Engineer: Which surface of the target does the binder cover?

Analyst: The target is a MIP18 family-like domain-containing protein. An 84-residue minibinder pairs its first strand with an exposed target strand and reaches across the neighbouring helix and N-terminal segment. All structures and outcomes here come from models, and none has been checked by experiment.

Engineer: The target sequence is: MGQITQEMADKFEAILKRVKEPETELSVSELNLVKRISYSETEKKFIIYMDIAKPRFPCLTCGVVTEQIRNTIERRLREEFIKEFPGYEVETV

The starting binder is: NPPEEFPDSEYSRYVFPLPNGEILLIRTASYKEDGEWVLDIYVIVYDPRGRRRRRYSARLRRRRKLSEEEEEEVVREVYREFLQ

Predicted starting complex, target first:
Amino acid sequence: MGQITQEMADKFEAILKRVKEPETELSVSELNLVKRISYSETEKKFIIYMDIAKPRFPCLTCGVVTEQIRNTIERRLREEFIKEFPGYEVETV
Amino acid sequence: NPPEEFPDSEYSRYVFPLPNGEILLIRTASYKEDGEWVLDIYVIVYDPRGRRRRRYSARLRRRRKLSEEEEEEVVREVYREFLQ
Repeated sequence: MGQITQEMADKFEAILKRVKEPETELSVSELNLVKRISYSETEKKFIIYMDIAKPRFPCLTCGVVTEQIRNTIERRLREEFIKEFPGYEVETV
Repeated sequence: NPPEEFPDSEYSRYVFPLPNGEILLIRTASYKEDGEWVLDIYVIVYDPRGRRRRRYSARLRRRRKLSEEEEEEVVREVYREFLQ
């Protein structure tokens, strides 16, 4: 009842490929800017954990992301998640 | 911070460089099934241009959900296997 199916994982990855960092036009997926997505079916909520300031694992394309760029990416991520999962609350942290 | 009682199914991404320029993506899905905690682990190896993909998978079952640190240790063990 809270299973993350392969269909859901594919939707997550599709969103991460569509959302672009505005200066490089590289995707969130390529830059590895999201480390975790927590999901609750009962609360109808996603929490997207960003990995921007100091990645805990090596990232070949990660760089320092300004606060303005981070805010843009987070907003775009929330918008795409809401489109894909209507009725869910989406938070980025 | 998420609430402590947030009933978490979680999807995590870990990206590592390989010595030959390839990129290792390890994706995990953590969720509860039949009274146990499952950790599905999917590994994808991309060439530098992203045109070739090799895939591997594993599944762990535990009585308790792995902490973030415990999961990271598992992921690093998987990564080390690709360095040998």

One candidate has asparagine in place of Pro2, arginine in place of Phe6, phenylalanine in place of Tyr42 and glutamate in place of Arg76. Loop residue Phe6 lies against target Ser38, Ser40, Glu43, Lys45 and Ile47, while Tyr42 grazes target Gln6. What happens?

Analyst: Predicted binding is reduced. Phe42 rests against target Gln6, but Arg6 only brushes target Ser40. Losing the ring's broad contact may contribute, though no edit is isolated.

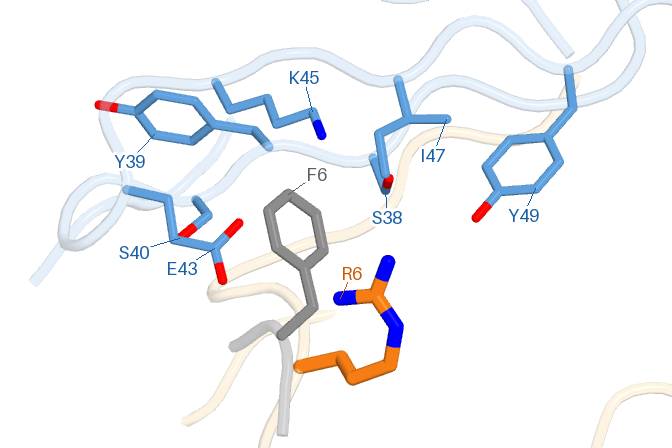
Arginine in place of Phe6 near target Ser38, Ser40 and Ile47, with the old side chain gray, the new one orange and target residues blue. Only one of the repeated predictions is pictured each time, with dashes for its possible hydrogen bonds; the description keeps to bonds found in a majority of the models.

Engineer: What about glutamine in place of Phe6, glutamate in place of Tyr11, and tyrosine in place of both Glu33 and Glu72? Tyr11, on the first strand, contacts target Ile4, Ala9, Phe12, Glu13 and Ile37. Glu72 forms a salt bridge with target Arg56.

Analyst: This is predicted to be severely damaging, with no reliable bound arrangement. A charge in Tyr11's largely hydrophobic pocket is a plausible cause among several.

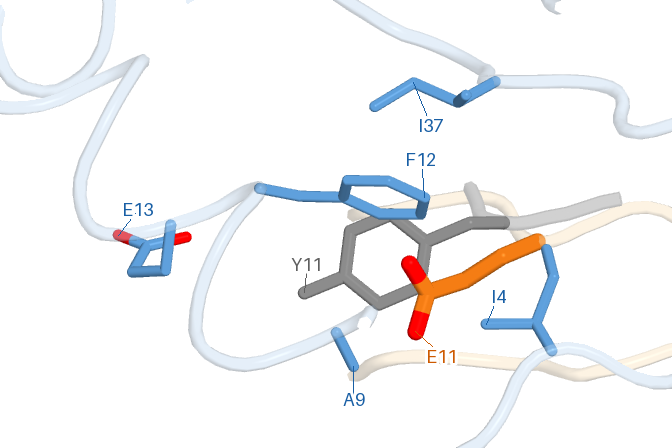
Glutamate in place of Tyr11, with target Ile4, Ala9, Phe12, Glu13 and Ile37.

Engineer: And leucine in place of Glu68? That helix residue forms salt bridges with target Lys35 and Arg36.

Analyst: The edit is predicted to be advantageous, and this candidate becomes the incumbent. Leu68 merely grazes target Arg36, so the contacts don't explain the gain. Exposed salt bridges can be worth little because water competes for the charges.

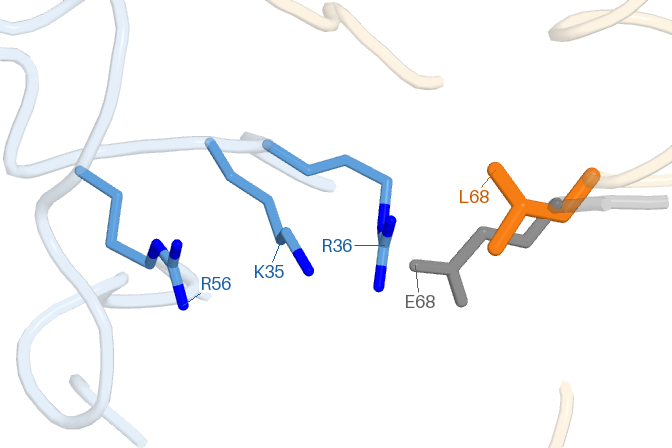
Leucine in place of Glu68, with target Lys35, Arg36 and Arg56.

Engineer: Consider arginine in place of both Ser12 and Lys32, tyrosine in place of Arg13 and glycine in place of Tyr31. Arg13, on the first strand, forms a salt bridge with target Glu13 and hydrogen-bonds to target Ser29 and Asn32. Tyr31 contacts target Gln3 and Ile4.

Analyst: Predicted binding is sharply reduced, and the binder's placement is uncertain. Tyrosine cannot reproduce arginine's charged network, and glycine may weaken the binder's sheet, but their shares are unknown.

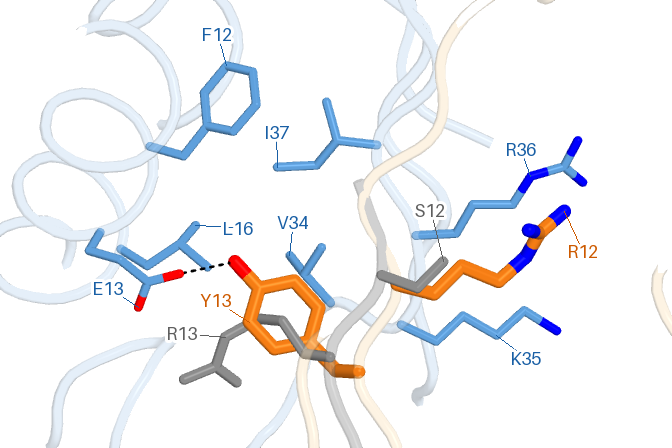
Tyrosine in place of Arg13 and arginine in place of Ser12, with target Glu13, Leu16, Lys35 and Arg36.

Engineer: What of leucine in place of Trp37, a third-strand residue with no lasting target contact?

Analyst: It is predicted to be damaging. Leu37 makes no lasting contact either. Binder Asp8 gains contacts, while binder Ser9 and Tyr31 lose their packing against target Tyr39 and Ile4, respectively. The effect may be indirect, through the binder's shape.

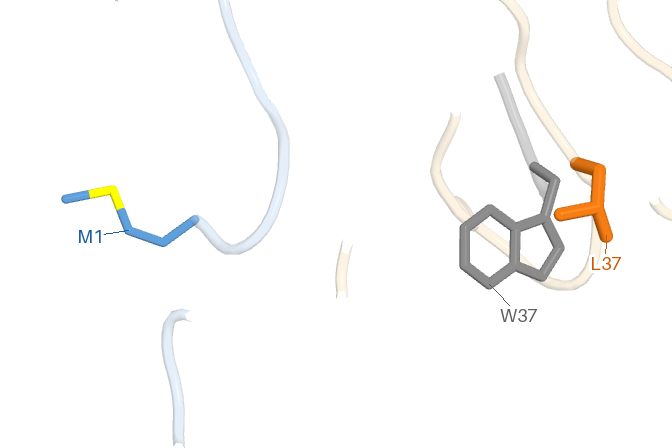
Leucine in place of Trp37, with target Met1.

Engineer: Take glycine in place of Asn20, a loop residue off the interface, and phenylalanine in place of Tyr31, which lies against target Gln3 and Ile4.

Analyst: Predicted binding is essentially unchanged, and the incumbent stays. Phe31 keeps the same contacts, suggesting that the hydroxyl is dispensable.

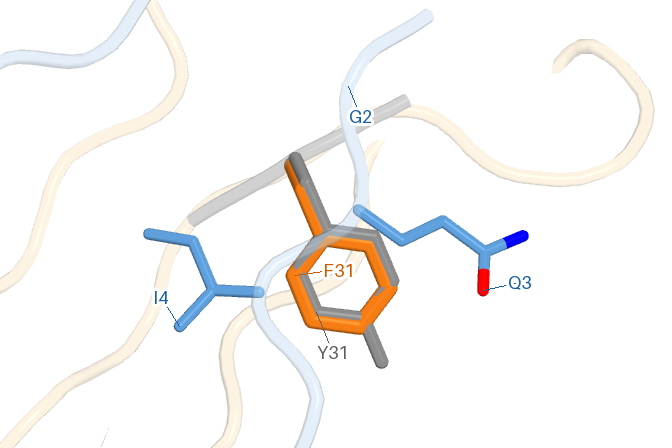
Phenylalanine in place of Tyr31, with target Gly2, Gln3 and Ile4.

Engineer: How does glutamine in place of Glu10 fare? This first-strand glutamate forms a salt bridge with target Arg36 and a hydrogen bond with target Ser38.

Analyst: It is predicted to be tolerated, without displacing the incumbent. Gln10 gives up the salt bridge but retains the hydrogen bond and touches both residues, so the charge seems optional.

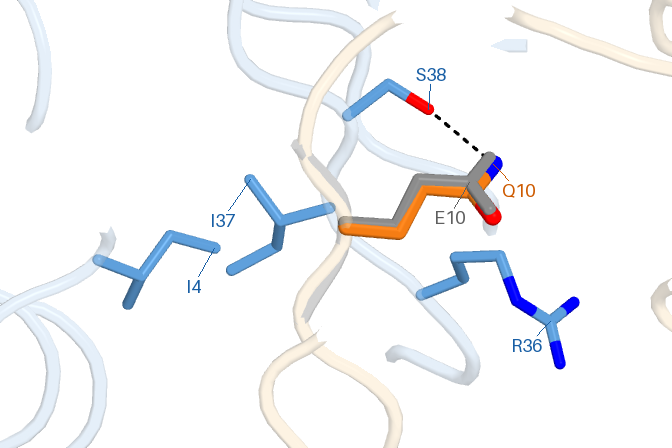
Glutamine in place of Glu10, with target Arg36 and Ser38.

Engineer: Suppose we have valine in place of Phe6 and tyrosine in place of Phe16. In the incumbent, Phe6 touches target Ser40 and Ile47, and Phe16 has no persistent partner.

Analyst: Here predicted binding is reduced. Neither new residue holds a target contact, and binder Tyr31 loses target Ile4. Valine may be too short to replace the ring, although Tyr16 could also matter.

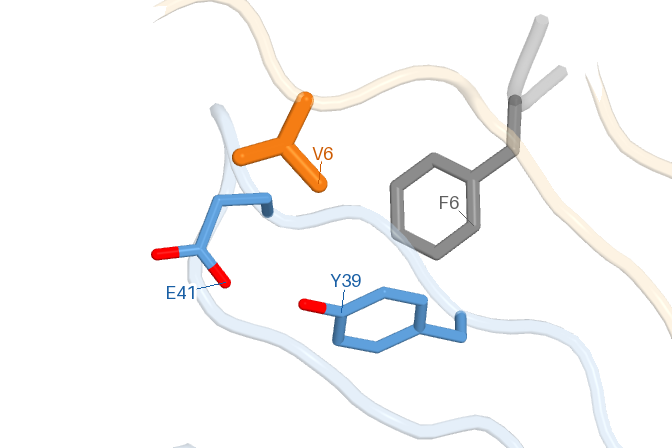
Valine in place of Phe6 near target Tyr39 and Glu41, with the old binder overlaid on the new pose.

Engineer: What about lysine in place of Glu10 and proline in place of Arg13? Glu10 pairs with target Arg36, and Arg13 adds backbone hydrogen bonding with target Lys35 to its side-chain network.

Analyst: The pair is predicted to be highly damaging, leaving no trustworthy complex. Proline lacks the backbone NH used in strand pairing, and lysine would face the target's positive Arg36. Either could be responsible.

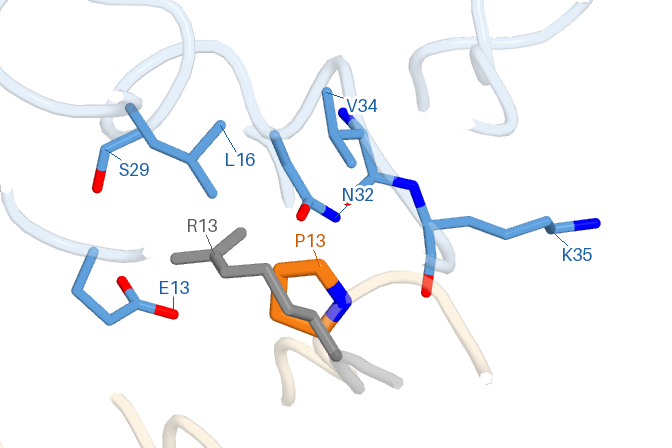
Proline in place of Arg13, overlaid on the earlier design's pose, with target Glu13, Ser29, Asn32 and Lys35.

Engineer: Another candidate has lysine in place of Glu4, isoleucine in place of Val15, methionine in place of Phe16 and phenylalanine in place of Tyr31. Val15 touches target Asn32, and Tyr31 touches target Gln3 and Ile4.

Analyst: These are predicted to be tolerated, and the incumbent remains. Ile15 and Phe31 preserve those contacts, as might be expected of conservative edits.

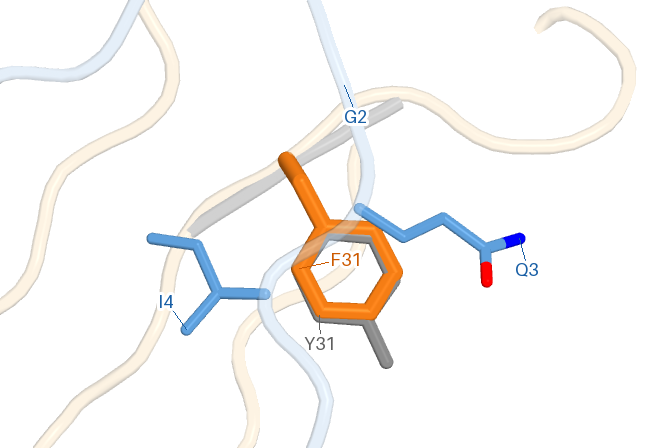
Phenylalanine in place of Tyr31, beside target Gly2, Gln3 and Ile4.

Engineer: And leucine in place of Val15, isoleucine in place of both Ala29 and Val38, and glutamate in place of Leu68? Val15 meets target Asn32, second-strand Ala29 meets target Ile4, and Leu68 skims target Arg36.

Analyst: Predicted binding is improved, and all these edits enter the new incumbent. Leu15 and Ile29 keep their partners, perhaps filling space better, while Ile38 stays off the interface. Binder Asp8 gains backbone hydrogen bonds with target Tyr39 and Glu41. Glu68 restores its salt bridges, but deserves no particular credit, since removing it helped earlier.

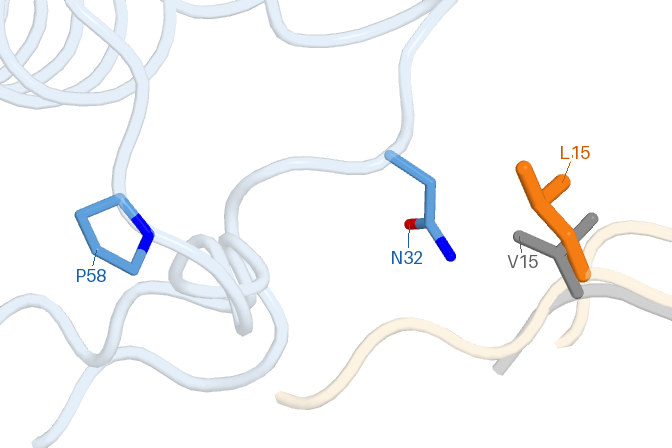
Leucine in place of Val15, with target Asn32 and Pro58.

Engineer: Consider tryptophan in place of Phe6, tyrosine in place of Glu10, lysine in place of Arg13 and methionine in place of Tyr31. Phe6 covers target Ser40 and Ile47, Glu10 bonds to target Arg36 and Ser38, and Arg13 links target Glu13, Ser29 and Asn32.

Analyst: Predicted binding is greatly reduced, although Trp6 makes broad contact. Tyr10 loses its salt bridge and hydrogen bond. Lys13 keeps target Glu13 and Ser29 but loses Asn32 and Leu16, hinting that charge alone cannot replace arginine's branched tip. The other edits cloud that inference.

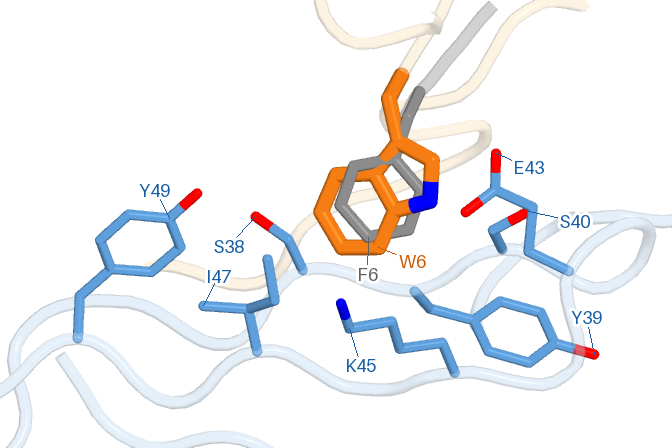
Tryptophan in place of Phe6, with target Ser38, Ser40, Glu43, Lys45 and Ile47.

Engineer: What follows from valine in place of Asp8, arginine in place of Glu10, serine in place of Tyr11 and phenylalanine in place of Leu15? These first-strand residues contact target Glu41, Arg36, Phe12 and Asn32, respectively.

Analyst: The combination is predicted to be very damaging, and no dependable binding mode emerges. Serine would leave Tyr11's pocket largely empty, and Arg10 may repel target Arg36.

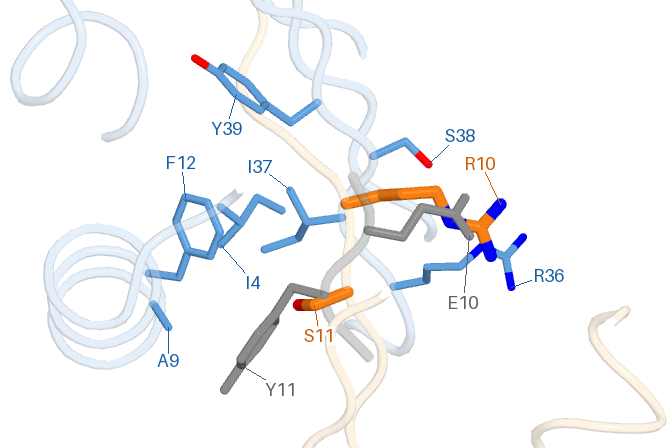
Serine in place of Tyr11 and arginine in place of Glu10, overlaid on the earlier design's pose, with target Phe12, Arg36 and Ile37.

Engineer: Now take arginine in place of Ser9, serine in place of Glu10, histidine in place of Leu15 and leucine in place of Tyr42. Ser9 nestles against target Gln3 and Ile4. The others contact target Arg36, Asn32 and Gln6, respectively.

Analyst: Predicted binding is reduced. Arg9 gains a salt bridge with target Glu41 and His15 a hydrogen bond with target Asn32. However, Arg9 leaves target Gln3 and Ile4, Ser10 lacks the salt bridge, and binder Tyr11 loses target Ile37. The new bonds may not repay the disturbed fit.

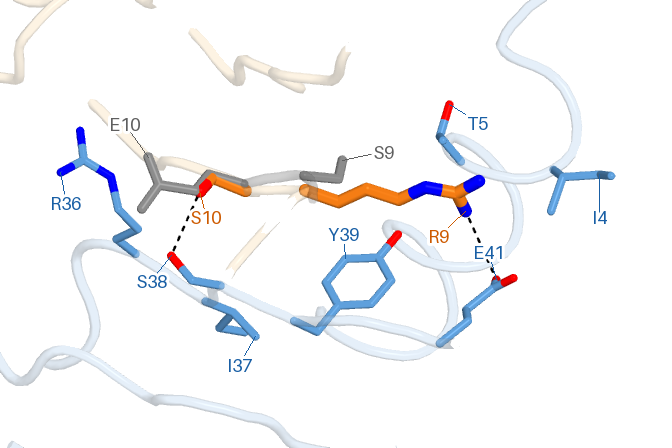
Arginine in place of Ser9 and serine in place of Glu10, with target Ile4, Arg36, Ser38 and Glu41.

Engineer: What about leucine in place of Glu10, arginine in place of Ser12, serine in place of Arg13 and methionine in place of Glu68? Both glutamates pair with target Arg36, Ser12 grazes it, and Arg13 pairs with target Glu13.

Analyst: A large reduction in binding is predicted, with the complex poorly defined. Serine is probably too short for Arg13's network, and the other edits make the binder more positive beside target Lys35 and Arg36.

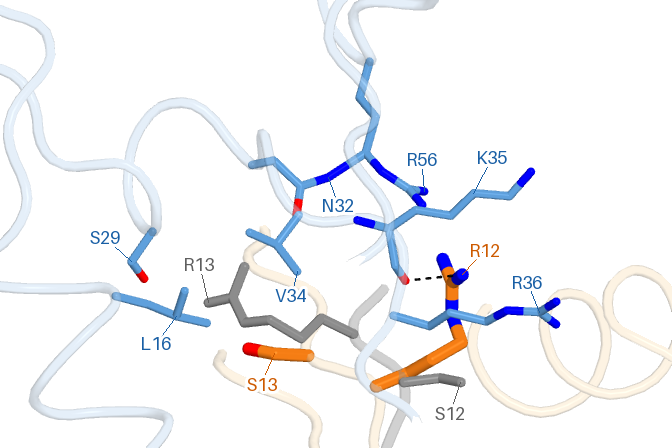
Serine in place of Arg13 and arginine in place of Ser12, with target Ser29, Asn32, Lys35 and Arg36.

Engineer: And phenylalanine in place of Lys32, currently without a target partner, plus glycine in place of Glu68, which bridges to target Lys35 and Arg36?

Analyst: Predicted binding is about unchanged, so the incumbent stands. Neither replacement engages the target, again suggesting that those salt bridges contribute little.

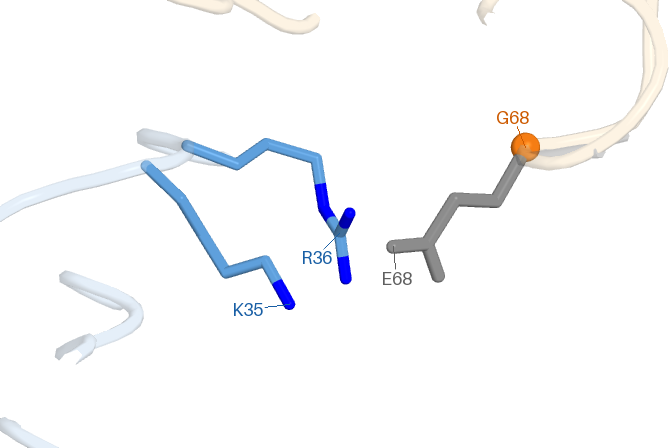
Glycine in place of Glu68, with target Lys35 and Arg36.

Engineer: How about lysine in place of Tyr42 and valine in place of Arg52? Third-strand Tyr42 hydrogen-bonds to target Gln6, while loop residue Arg52 has no regular contact.

Analyst: Together they are predicted to be advantageous, and both pass into the new incumbent. Lys42 only brushes target Gln6, and Val52 has no partner. Binder Arg13 gains a hydrogen bond to target Ser29's backbone, but the edited residues' own contacts don't explain the improvement.

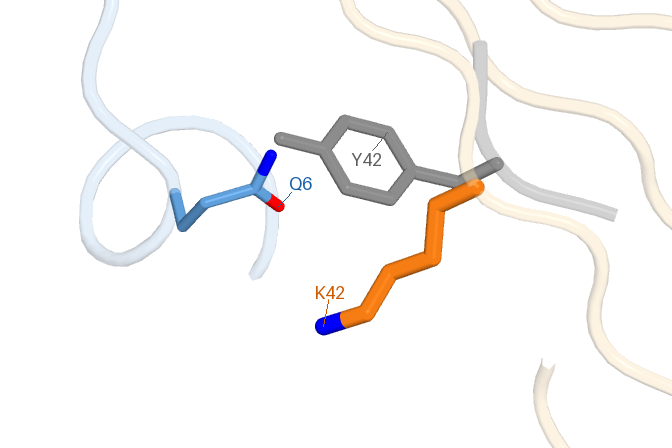
Lysine in place of Tyr42, with target Gln6.

Engineer: Take asparagine in place of Pro2 and tyrosine in place of Arg27. Pro2 touches target Tyr49. Second-strand Arg27 contacts target Gln6 and Ala9 and forms a salt bridge with target Asp10.

Analyst: They are predicted to be tolerated, and the incumbent is kept. Tyr27 retains only the hydrogen bond to target Gln6, and Asn2 loses contact. The lost interactions may be minor, or offset by small gains elsewhere.

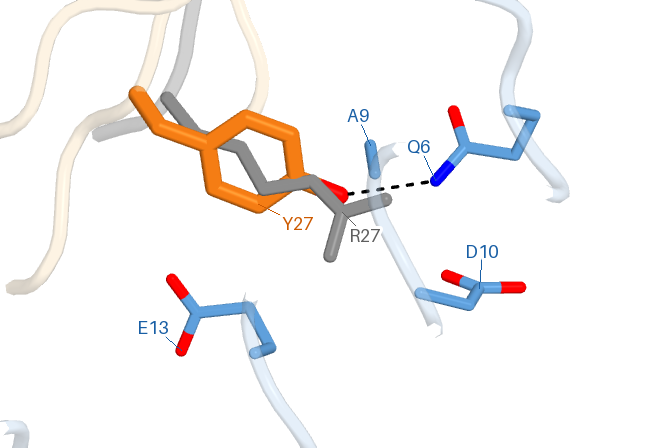
Tyrosine in place of Arg27, with target Gln6, Ala9, Asp10 and Glu13.

Engineer: Which design is best overall?

Analyst: The incumbent carrying Leu15, Ile29, Ile38, Lys42 and Val52, with Glu68 restored. Its predicted binding is greatly improved over the start, and its interface is modelled with confidence.

Its sequence is: NPPEEFPDSEYSRYLFPLPNGEILLIRTISYKEDGEWILDIKVIVYDPRGRVRRRYSARLRRRRKLSEEEEEEVVREVYREFLQ

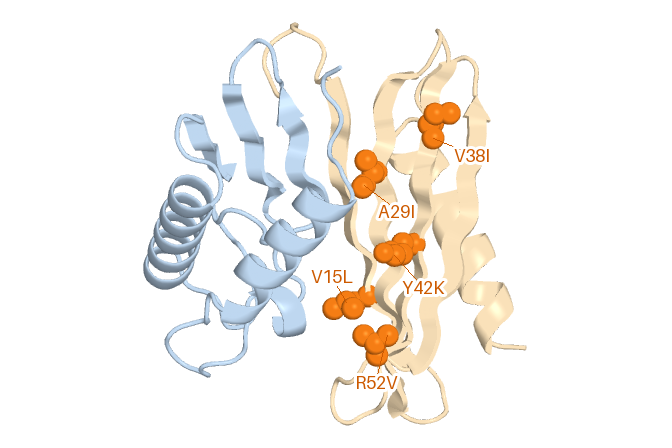
The final complex, with the target pale blue, the binder pale orange and side chains that differ from the start as orange spheres.

Engineer: What does this target want from a binder?

Analyst: The predictions favor a strand, binder residues 8 to 13, paired with target Lys35, Ile37 and Tyr39. They favor an aromatic Tyr11 against target Ala9, Phe12 and Ile37, and Arg13 linking target Glu13, Ser29 and Asn32. Every candidate replacing either fares far worse, though always with other edits.

Around these, the favored binder has a small residue at 9, glutamate or glutamine at 10, aliphatic side chains at 15 and 29, and an aromatic ring at 31. Phe6 and Trp37 seem worth keeping, although neither is a steady contact in the final model. The predictions argue against proline in the pairing strand, added positive charge facing target Arg36, and counting on peripheral salt bridges for affinity.